# Shaping an antibody against adenosylmethionine decarboxylase

The target is adenosylmethionine decarboxylase from a Thermodesulfobacteriota bacterium: MEGKTLLVNIYNVLPELLSSDEIVKLLLIRTIEAADMTPVLHTLQIAHFPIPVKDKGFRGEYGLSAGIVLIESHVYIHTWPEKNYMRYEMSSCKDFGEKKVLNVLKTILGNKIKIEYQAIPWEIKNE

The starting antibody Fv is: VH: EVQLQQSGPELVRPGASMKISCKASGYSFMFDSMNWVKQSHGKNLEWIGLIYRLFDFTSYNQKFKGKATLTVDKSSSTAYMELLSLTSEDSAVYYCAREEYDRETGGYYTYWGQGTTLTVSS VL: QAVVTQESALTTSPGETVTLTCRSSTGDVADFGDVNWVQEKPDHLFTGLIGGTSSRFPGVPARFSGSLIGDKAALTITGAQTEDEAIYFCALWFPVAIVFGGGTKLTVL

Co-folded model of the target and the binder:
Amino acid sequence: MEGKTLLVNIYNVLPELLSSDEIVKLLLIRTIEAADMTPVLHTLQIAHFPIPVKDKGFRGEYGLSAGIVLIESHVYIHTWPEKNYMRYEMSSCKDFGEKKVLNVLKTILGNKIKIEYQAIPWEIKNE
Amino acid sequence: EVQLQQSGPELVRPGASMKISCKASGYSFMFDSMNWVKQSHGKNLEWIGLIYRLFDFTSYNQKFKGKATLTVDKSSSTAYMELLSLTSEDSAVYYCAREEYDRETGGYYTYWGQGTTLTVSS
Amino acid sequence: QAVVTQESALTTSPGETVTLTCRSSTGDVADFGDVNWVQEKPDHLFTGLIGGTSSRFPGVPARFSGSLIGDKAALTITGAQTEDEAIYFCALWFPVAIVFGGGTKLTVL
């Protein structure tokens, strides 16, 4: 059984998109649809990173970390609004069109984004 | 052969609330959304919001937060929009529009309901 | 809060090519995700024409095409017909926010 993991770095993203639960949910929904994958609905998780204490430590920039289990594996998103940047990761034992997923990301996040990606093949051996 | 059937025209008093229904026939798609649009007298179109059946996810235009509430009855394939605290400025034609994603093009196809005329008497 | 601007009215003749444009107050239309075109005919009959900036909906005549021209979106009708007399709206589909243009009234004489 063969599969792959798509890793995507996305730059030049408007900060308000990266701090929106709505946008992150839509990214998950539309990319799962474009990849022809099947989500396990109750497994959707969204975490907001806490705002650091005002006087010390980590700055209060907001970030979202979100993911959902697929029958075929998983998809995850993490955002850094303060850096106009996010990561997108999809892993699946079912083949999928990487360009279809990337096109959805551009459609949702806008055409000014800059995408760098890598697809890493993997294999489950029968021994 | 998706058809969208909206509830009929309404005449209501200021301050009342009302709910518009939009029944979809011939489909049940996990990823499809139902959009709601206001057409003010003249021709202006304003997007009110959308609801996905998946996760009961909703998104609203900021102008309509607190004014409109979107829900779906999954068993009857009927979407609803409730409008609160009606004023004469809410008099308009309201549409539901079903969005269908096309994997080949990455675009959206929309199918529109026939519209529901709301008149808020002054 | 983008403002989407279209020509208020255009007049053409049967058989002519006419191009409707759609621009955003915030800059290049290509910076948005999808551009959609919707036709409104009398009695509030709305029909989707173009999605994904250039993809015709099923059943839409081939004379309709969508494109980008400079920093604008364009709907081109090649060989206009009298039944194409309608109001045409563009929509910038930013997936959690959709902004409509004011609509272009097309007259075919």

All structures and effects on binding here are computed, not measured.

## Aromatic residues in CDR-H1 and CDR-H2

The first step is H:F31I (H: and L: mark the heavy and light chains, target residues have no prefix, and each chain is numbered sequentially). The phenylalanine rests against I29, I32, E33 and P39. Is the substitution a help, a hindrance or neither for predicted binding?

A hindrance. The variant cannot be placed reliably on the target, so its contacts are unknown. Isoleucine may be too small to span the patch the ring covers.

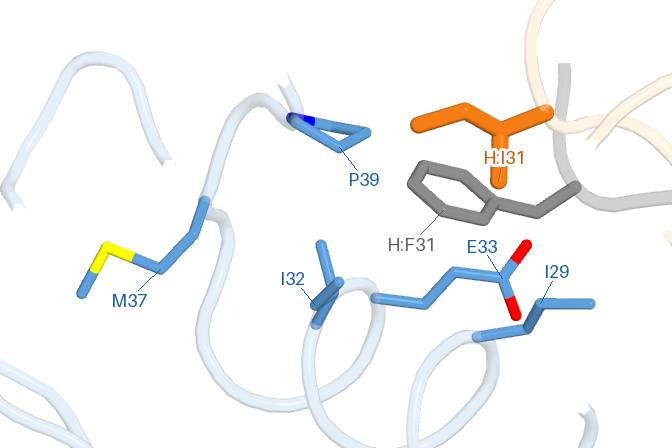
H:F31I beside I29, I32, E33 and P39, with the old side chain gray, the new one orange and target residues blue. In every panel, a dashed line is a polar contact in that particular model; the discussion ignores those that don't recur across predictions.

H:F57R replaces a ring lying against E22 and K25, while L:D34L replaces an aspartate touching T107. Is this a stronger or weaker predicted binder than the working design, still our starting sequence?

A far weaker one, with no trustworthy pose. Losing aromatic packing could matter, but either substitution might be responsible.

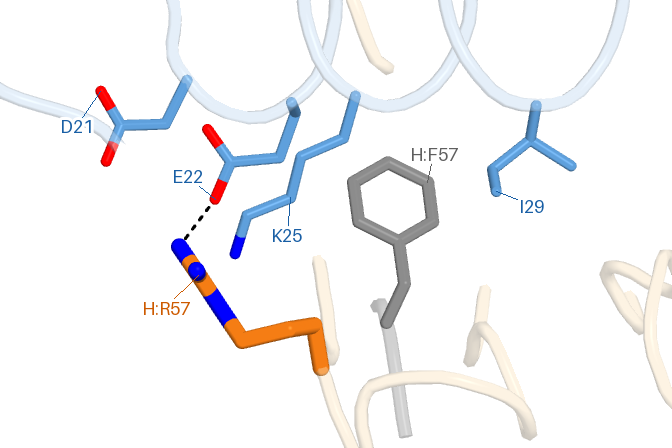
H:F57R with D21, E22, K25 and I29.

## The CDR3 loops and CDR-L1

L:V96A trims a CDR-L3 valine that touches E22 and I23. Is that bad news for modelled binding?

Neither good nor bad, so valine stays. Alanine makes no lasting contact, while packing elsewhere is both gained and lost. The valine's contacts appear dispensable.

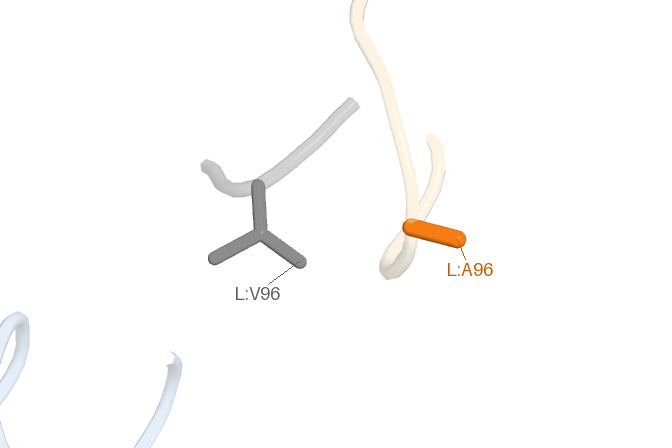
L:V96A, with the old binder laid onto the new pose and no target residue close enough to draw.

H:R103Q changes a CDR-H3 arginine that forms a salt bridge with D36. Is the change predicted to be favourable?

Yes, strongly, and it enters the working design. Glutamine sits against D36 and hydrogen bonds to the backbone of E33 and to K100. A neutral amide, able to donate and accept hydrogen bonds, probably suits a site flanked by opposite charges.

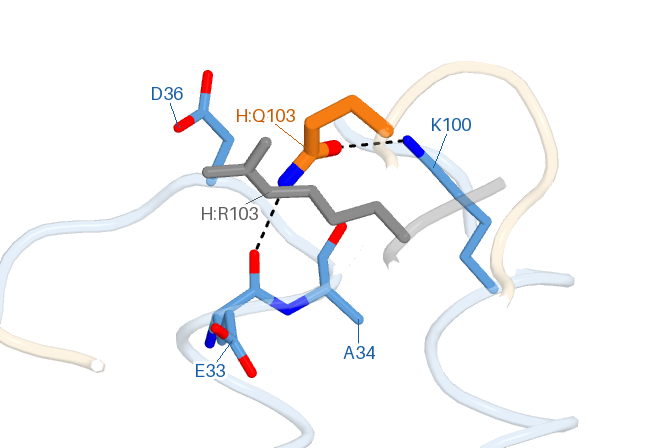
H:R103Q among E33, A34, D36 and K100.

L:A30T alters a CDR-L1 alanine whose backbone hydrogen bonds to N111. Does it help or hinder computed binding?

Neither, really, and it is set aside. Threonine keeps the same bond, as one might expect of a contact made through the backbone.

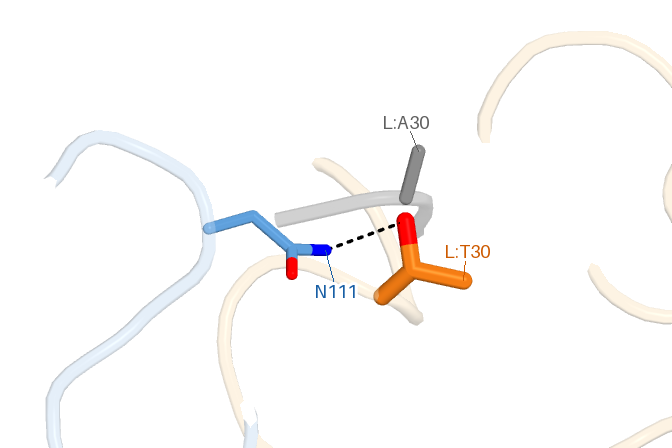
L:A30T next to N111.

The next step pairs L:A30T, at that N111 contact, with L:P95G, which replaces a CDR-L3 proline touching L17. Is the predicted binder stronger or weaker?

Stronger, and both substitutions are carried forward. L:G95 forms a backbone-to-backbone hydrogen bond with I108, neighbouring L:F94 gains packing against L14 and L17, and L:T30 only grazes N111 and K112. Since L:A30T alone is neutral, glycine is the likely cause: it offers flexibility and a backbone NH that proline lacks.

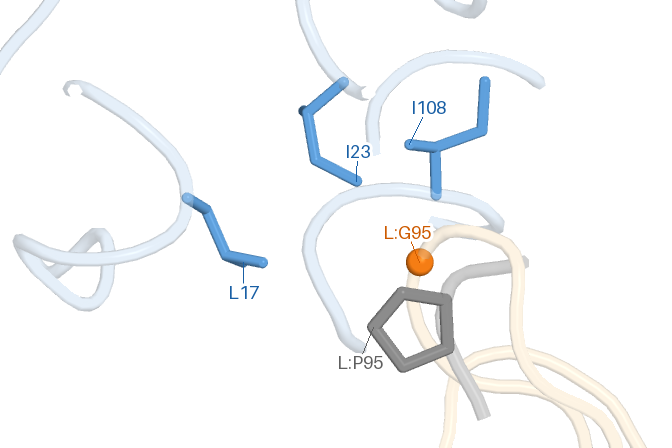
L:P95G with L17, I23 and I108.

H:T110V changes a CDR-H3 threonine with no persistent target contact. Is this bad news for predicted binding?

No, nor is it good news, and threonine stays. The similarly shaped valine does not engage the target either.

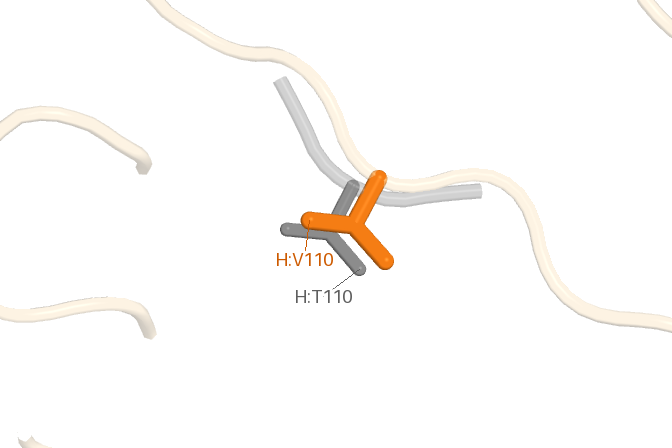
H:T110V, with no target residue near enough to show.

## Around R30 and the N111 loop

H:Y108M replaces a tyrosine lying against R30. With it come L:D31Y, at a salt bridge to K112, and L:G33E, at a backbone hydrogen bond to N111. Is the combination favourable for modelled binding?

No, it is very unfavourable and is dropped. H:M108 only brushes R30, and L:Y31 trades the salt bridge for a glancing contact with N103. L:E33 hydrogen bonds to N111, but L:F94 loses L14 and L17. These losses may add up, though no single substitution can be blamed.

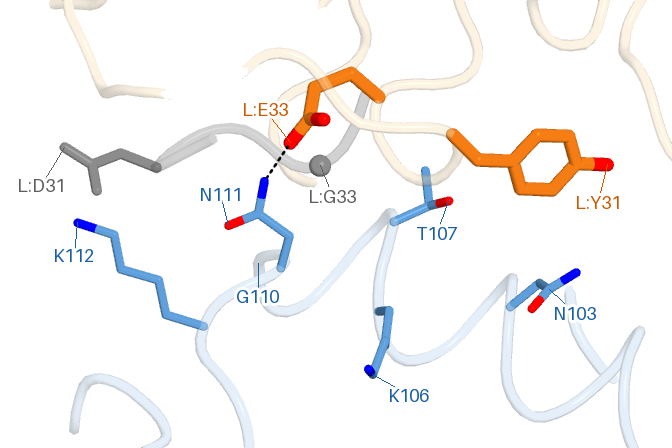
L:G33E and L:D31Y near N103, T107, N111 and K112.

L:D31T, on its own, replaces the aspartate paired with K112. What is the predicted verdict: help, hindrance or neither?

Neither, so aspartate remains. Threonine packs against K112 without a charge, suggesting that this salt bridge is not essential.

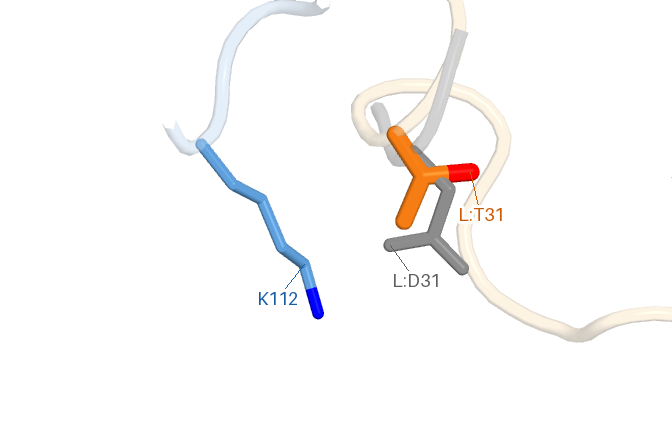
L:D31T beside K112.

## The E22–A34 helix and its neighbours

H:Y52P removes a tyrosine that contacts L26 and I29 and hydrogen bonds to R30. In the same step, H:F57N replaces the ring over E22, K25, L26 and I29, and L:F94Y alters the ring against L14, L17 and G110. Should we expect a stronger or weaker binder?

A much weaker one, by prediction. H:P52 hardly reaches I29, and H:N57 touches K25 and bonds to the E22 backbone. L:Y94 keeps L14 and hydrogen bonds to E16. The new polar contacts seem a poor exchange for so much hydrophobic packing, and the working design stands.

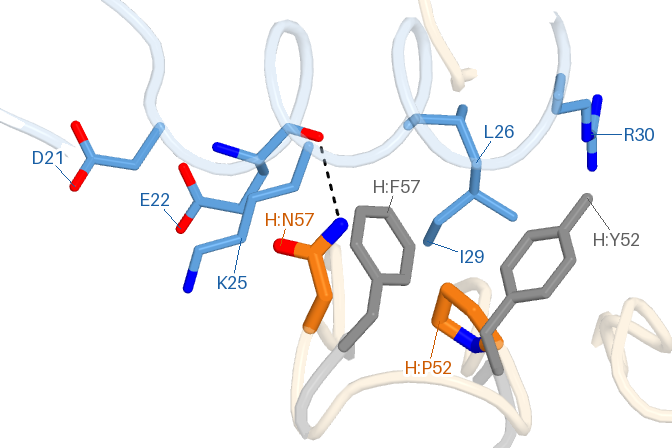
H:F57N and H:Y52P with E22, K25, L26, I29 and R30.

H:Q103E puts a charge on the residue contacting E33, D36 and K100. It comes with L:D31S, at the K112 salt bridge, and L:F32L, at a backbone bond to N111. Is this bad news for computed binding?

Yes, very bad, and none is kept. H:E103 forms a salt bridge with K100 but loses E33 and D36, perhaps repelled by those acids. Both altered light-chain residues also lose steady contact, so the cause may be shared.

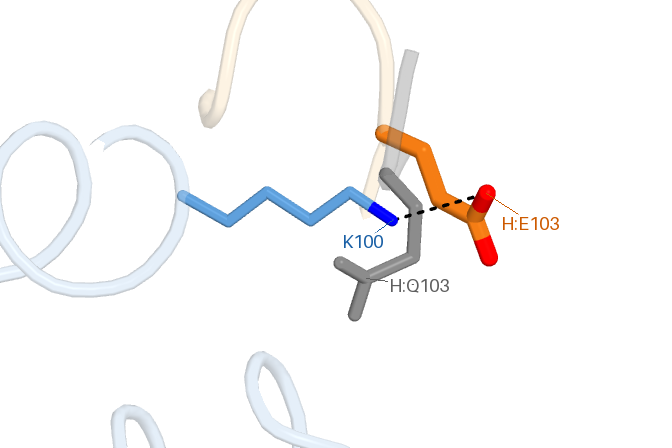
H:Q103E beside K100, with the old binder laid onto the new pose.

H:M30I changes a methionine touching P39, H:Y52D the tyrosine on L26, I29 and R30, and L:G95W the glycine bonded to I108. Do the predictions find this set favourable?

No, it is markedly unfavourable and is discarded. H:I30 has no stable contact, and H:D52 only skims I29. L:W95 lies against R30, T107 and I108 but lacks the backbone bond. Its added bulk apparently cannot make up for the combined losses.

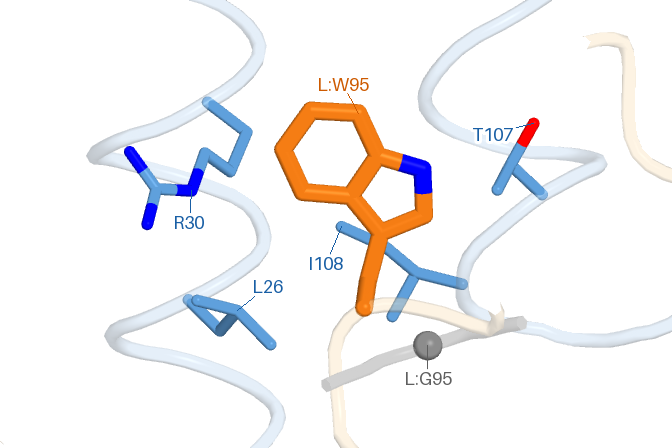
L:G95W with L26, R30, T107 and I108, the old binder laid onto the new pose.

H:Y52H changes only that tyrosine on L26, I29 and R30. Is a smaller aromatic ring a help or a hindrance to predicted binding?

A hindrance, so tyrosine stays. Histidine retains I29 but loses L26 and the hydrogen bond to R30. The site probably needs tyrosine's reach, which proline and aspartate also lack.

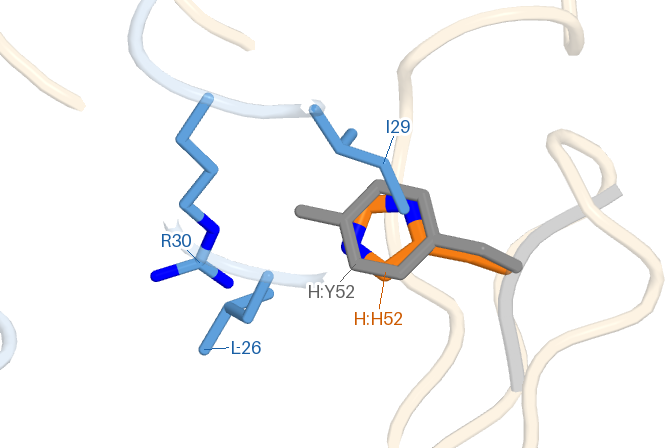
H:Y52H against L26, I29 and R30.

H:M30I, at the P39 contact, now accompanies H:Y101L, which replaces a CDR-H3 tyrosine resting on E33 and A34. Is the modelled binder stronger or weaker?

Weaker, and the pair is left behind. Leucine keeps both contacts, but H:I30 loses P39 and H:Q103 slips off D36. Looser packing may be the cause, with each substitution's share unknown.

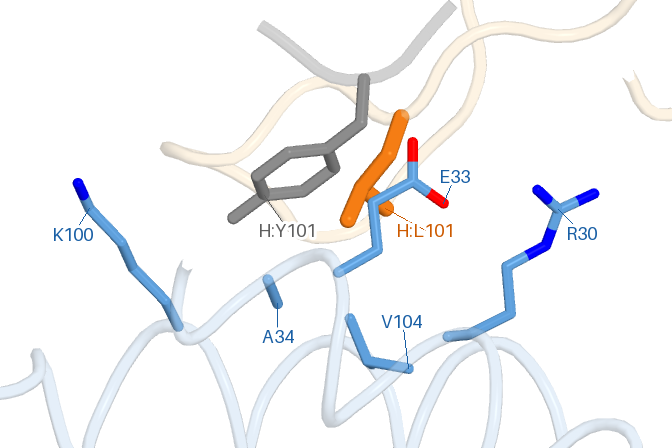
H:Y101L with R30, E33, A34, K100 and V104.

## Along CDR-L3

Here H:M30I, again at P39, joins L:W93L and L:V96A. The tryptophan only grazes R30, while the valine now lies against L26. Is this bad news for predicted binding?

No, it is good news, and all three enter the working design. H:I30 holds P39 this time, L:L93 brushes T107, and L:A96 lightly touches E22, I23 and L26. H:S59 gains packing against E22. A slimmer CDR-L3 may let the binder settle better, but the contacts do not clearly explain the gain or single out a substitution.

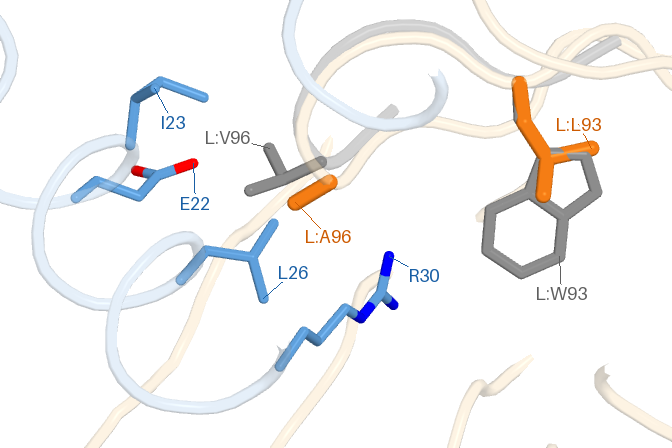
L:V96A and L:W93L near E22, I23, L26 and R30.

L:G33S changes a glycine whose backbone bonds to N111, L:F94I the ring against L14, L17, L109 and G110, and L:A97H an alanine with no regular contact. Is this favourable for computed binding?

No, unfavourable, so the working design holds. L:S33 bonds to the T107 backbone instead, L:I94 only skims T107 and I108, and L:H97 hardly reaches E22. Vacating the phenylalanine's hydrophobic patch is a plausible cost, though the rearranged bonds to N111 could also matter.

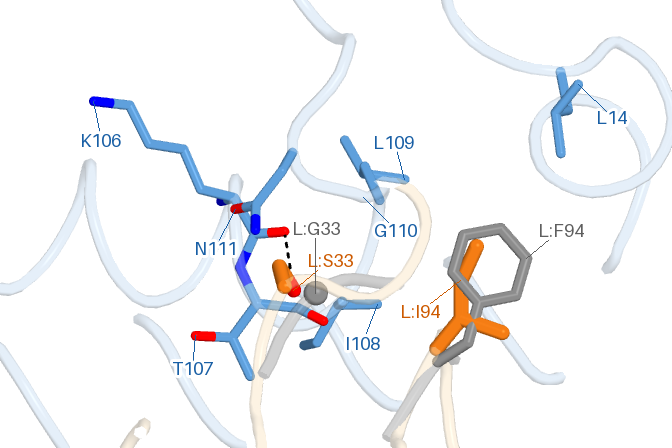
L:F94I and L:G33S with L14, T107, I108, L109, G110 and N111.

L:L93S replaces the leucine that just reaches T107. Help, hindrance or neither for predicted binding?

Neither, and leucine is retained. Serine makes the same faint contact, and H:Y101 gains packing against K100. This position does not seem to need a hydrophobic side chain.

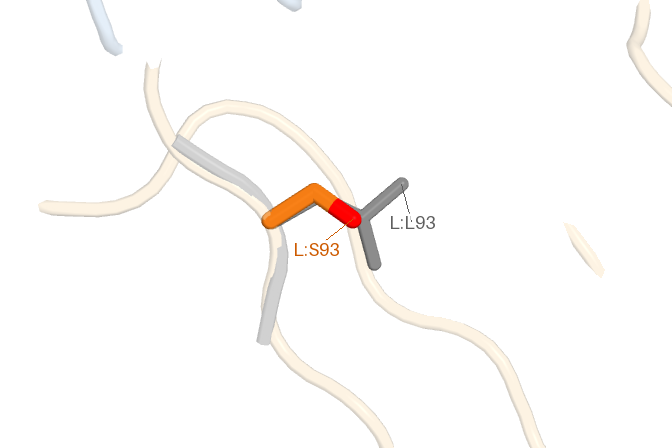
L:L93S, with no target residue close enough to draw.

## What this target wants from a binder

The best design carries H:M30I, H:R103Q, L:A30T, L:W93L, L:P95G and L:V96A. It has a confidently modelled interface and is predicted to bind far better than the start.

Its sequence is: VH: EVQLQQSGPELVRPGASMKISCKASGYSFIFDSMNWVKQSHGKNLEWIGLIYRLFDFTSYNQKFKGKATLTVDKSSSTAYMELLSLTSEDSAVYYCAREEYDQETGGYYTYWGQGTTLTVSS VL: QAVVTQESALTTSPGETVTLTCRSSTGDVTDFGDVNWVQEKPDHLFTGLIGGTSSRFPGVPARFSGSLIGDKAALTITGAQTEDEAIYFCALLFGAAIVFGGGTKLTVL

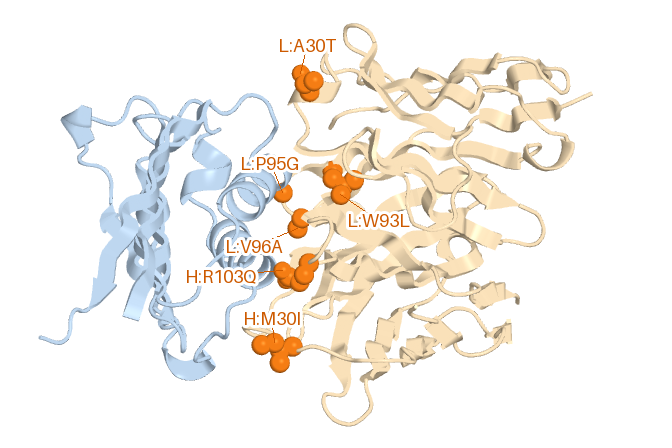
The whole final complex, with the target pale blue, the binder pale orange and side chains that differ from the start as orange spheres.

The predictions favour broad aromatic coverage of the helix bearing L26, I29 and R30. Single substitutions support phenylalanine at H:31 and tyrosine at H:52, while the case for H:F57 and H:Y101 rests on combined changes. H:L54 and H:F55 add packing and H:E99 pairs with R30, though none of these three is tested.

Between D36 and K100, they favour neutral, hydrogen-bonding glutamine at H:103. In CDR-L3, they favour glycine at L:95, bonded to the I108 backbone, and probably phenylalanine at L:94 against L14 and L17. CDR-L1 holds N111 through its backbone, and there is room for variation at L:30 and L:31, as at L:93, L:96 and H:110.

The predictions argue against shrinking the central aromatic rings or returning to arginine at H:103. Less certainly, since the evidence comes from combinations, they also discourage glutamate at H:103, bulk at L:95 and trading hydrophobic packing for new polar contacts.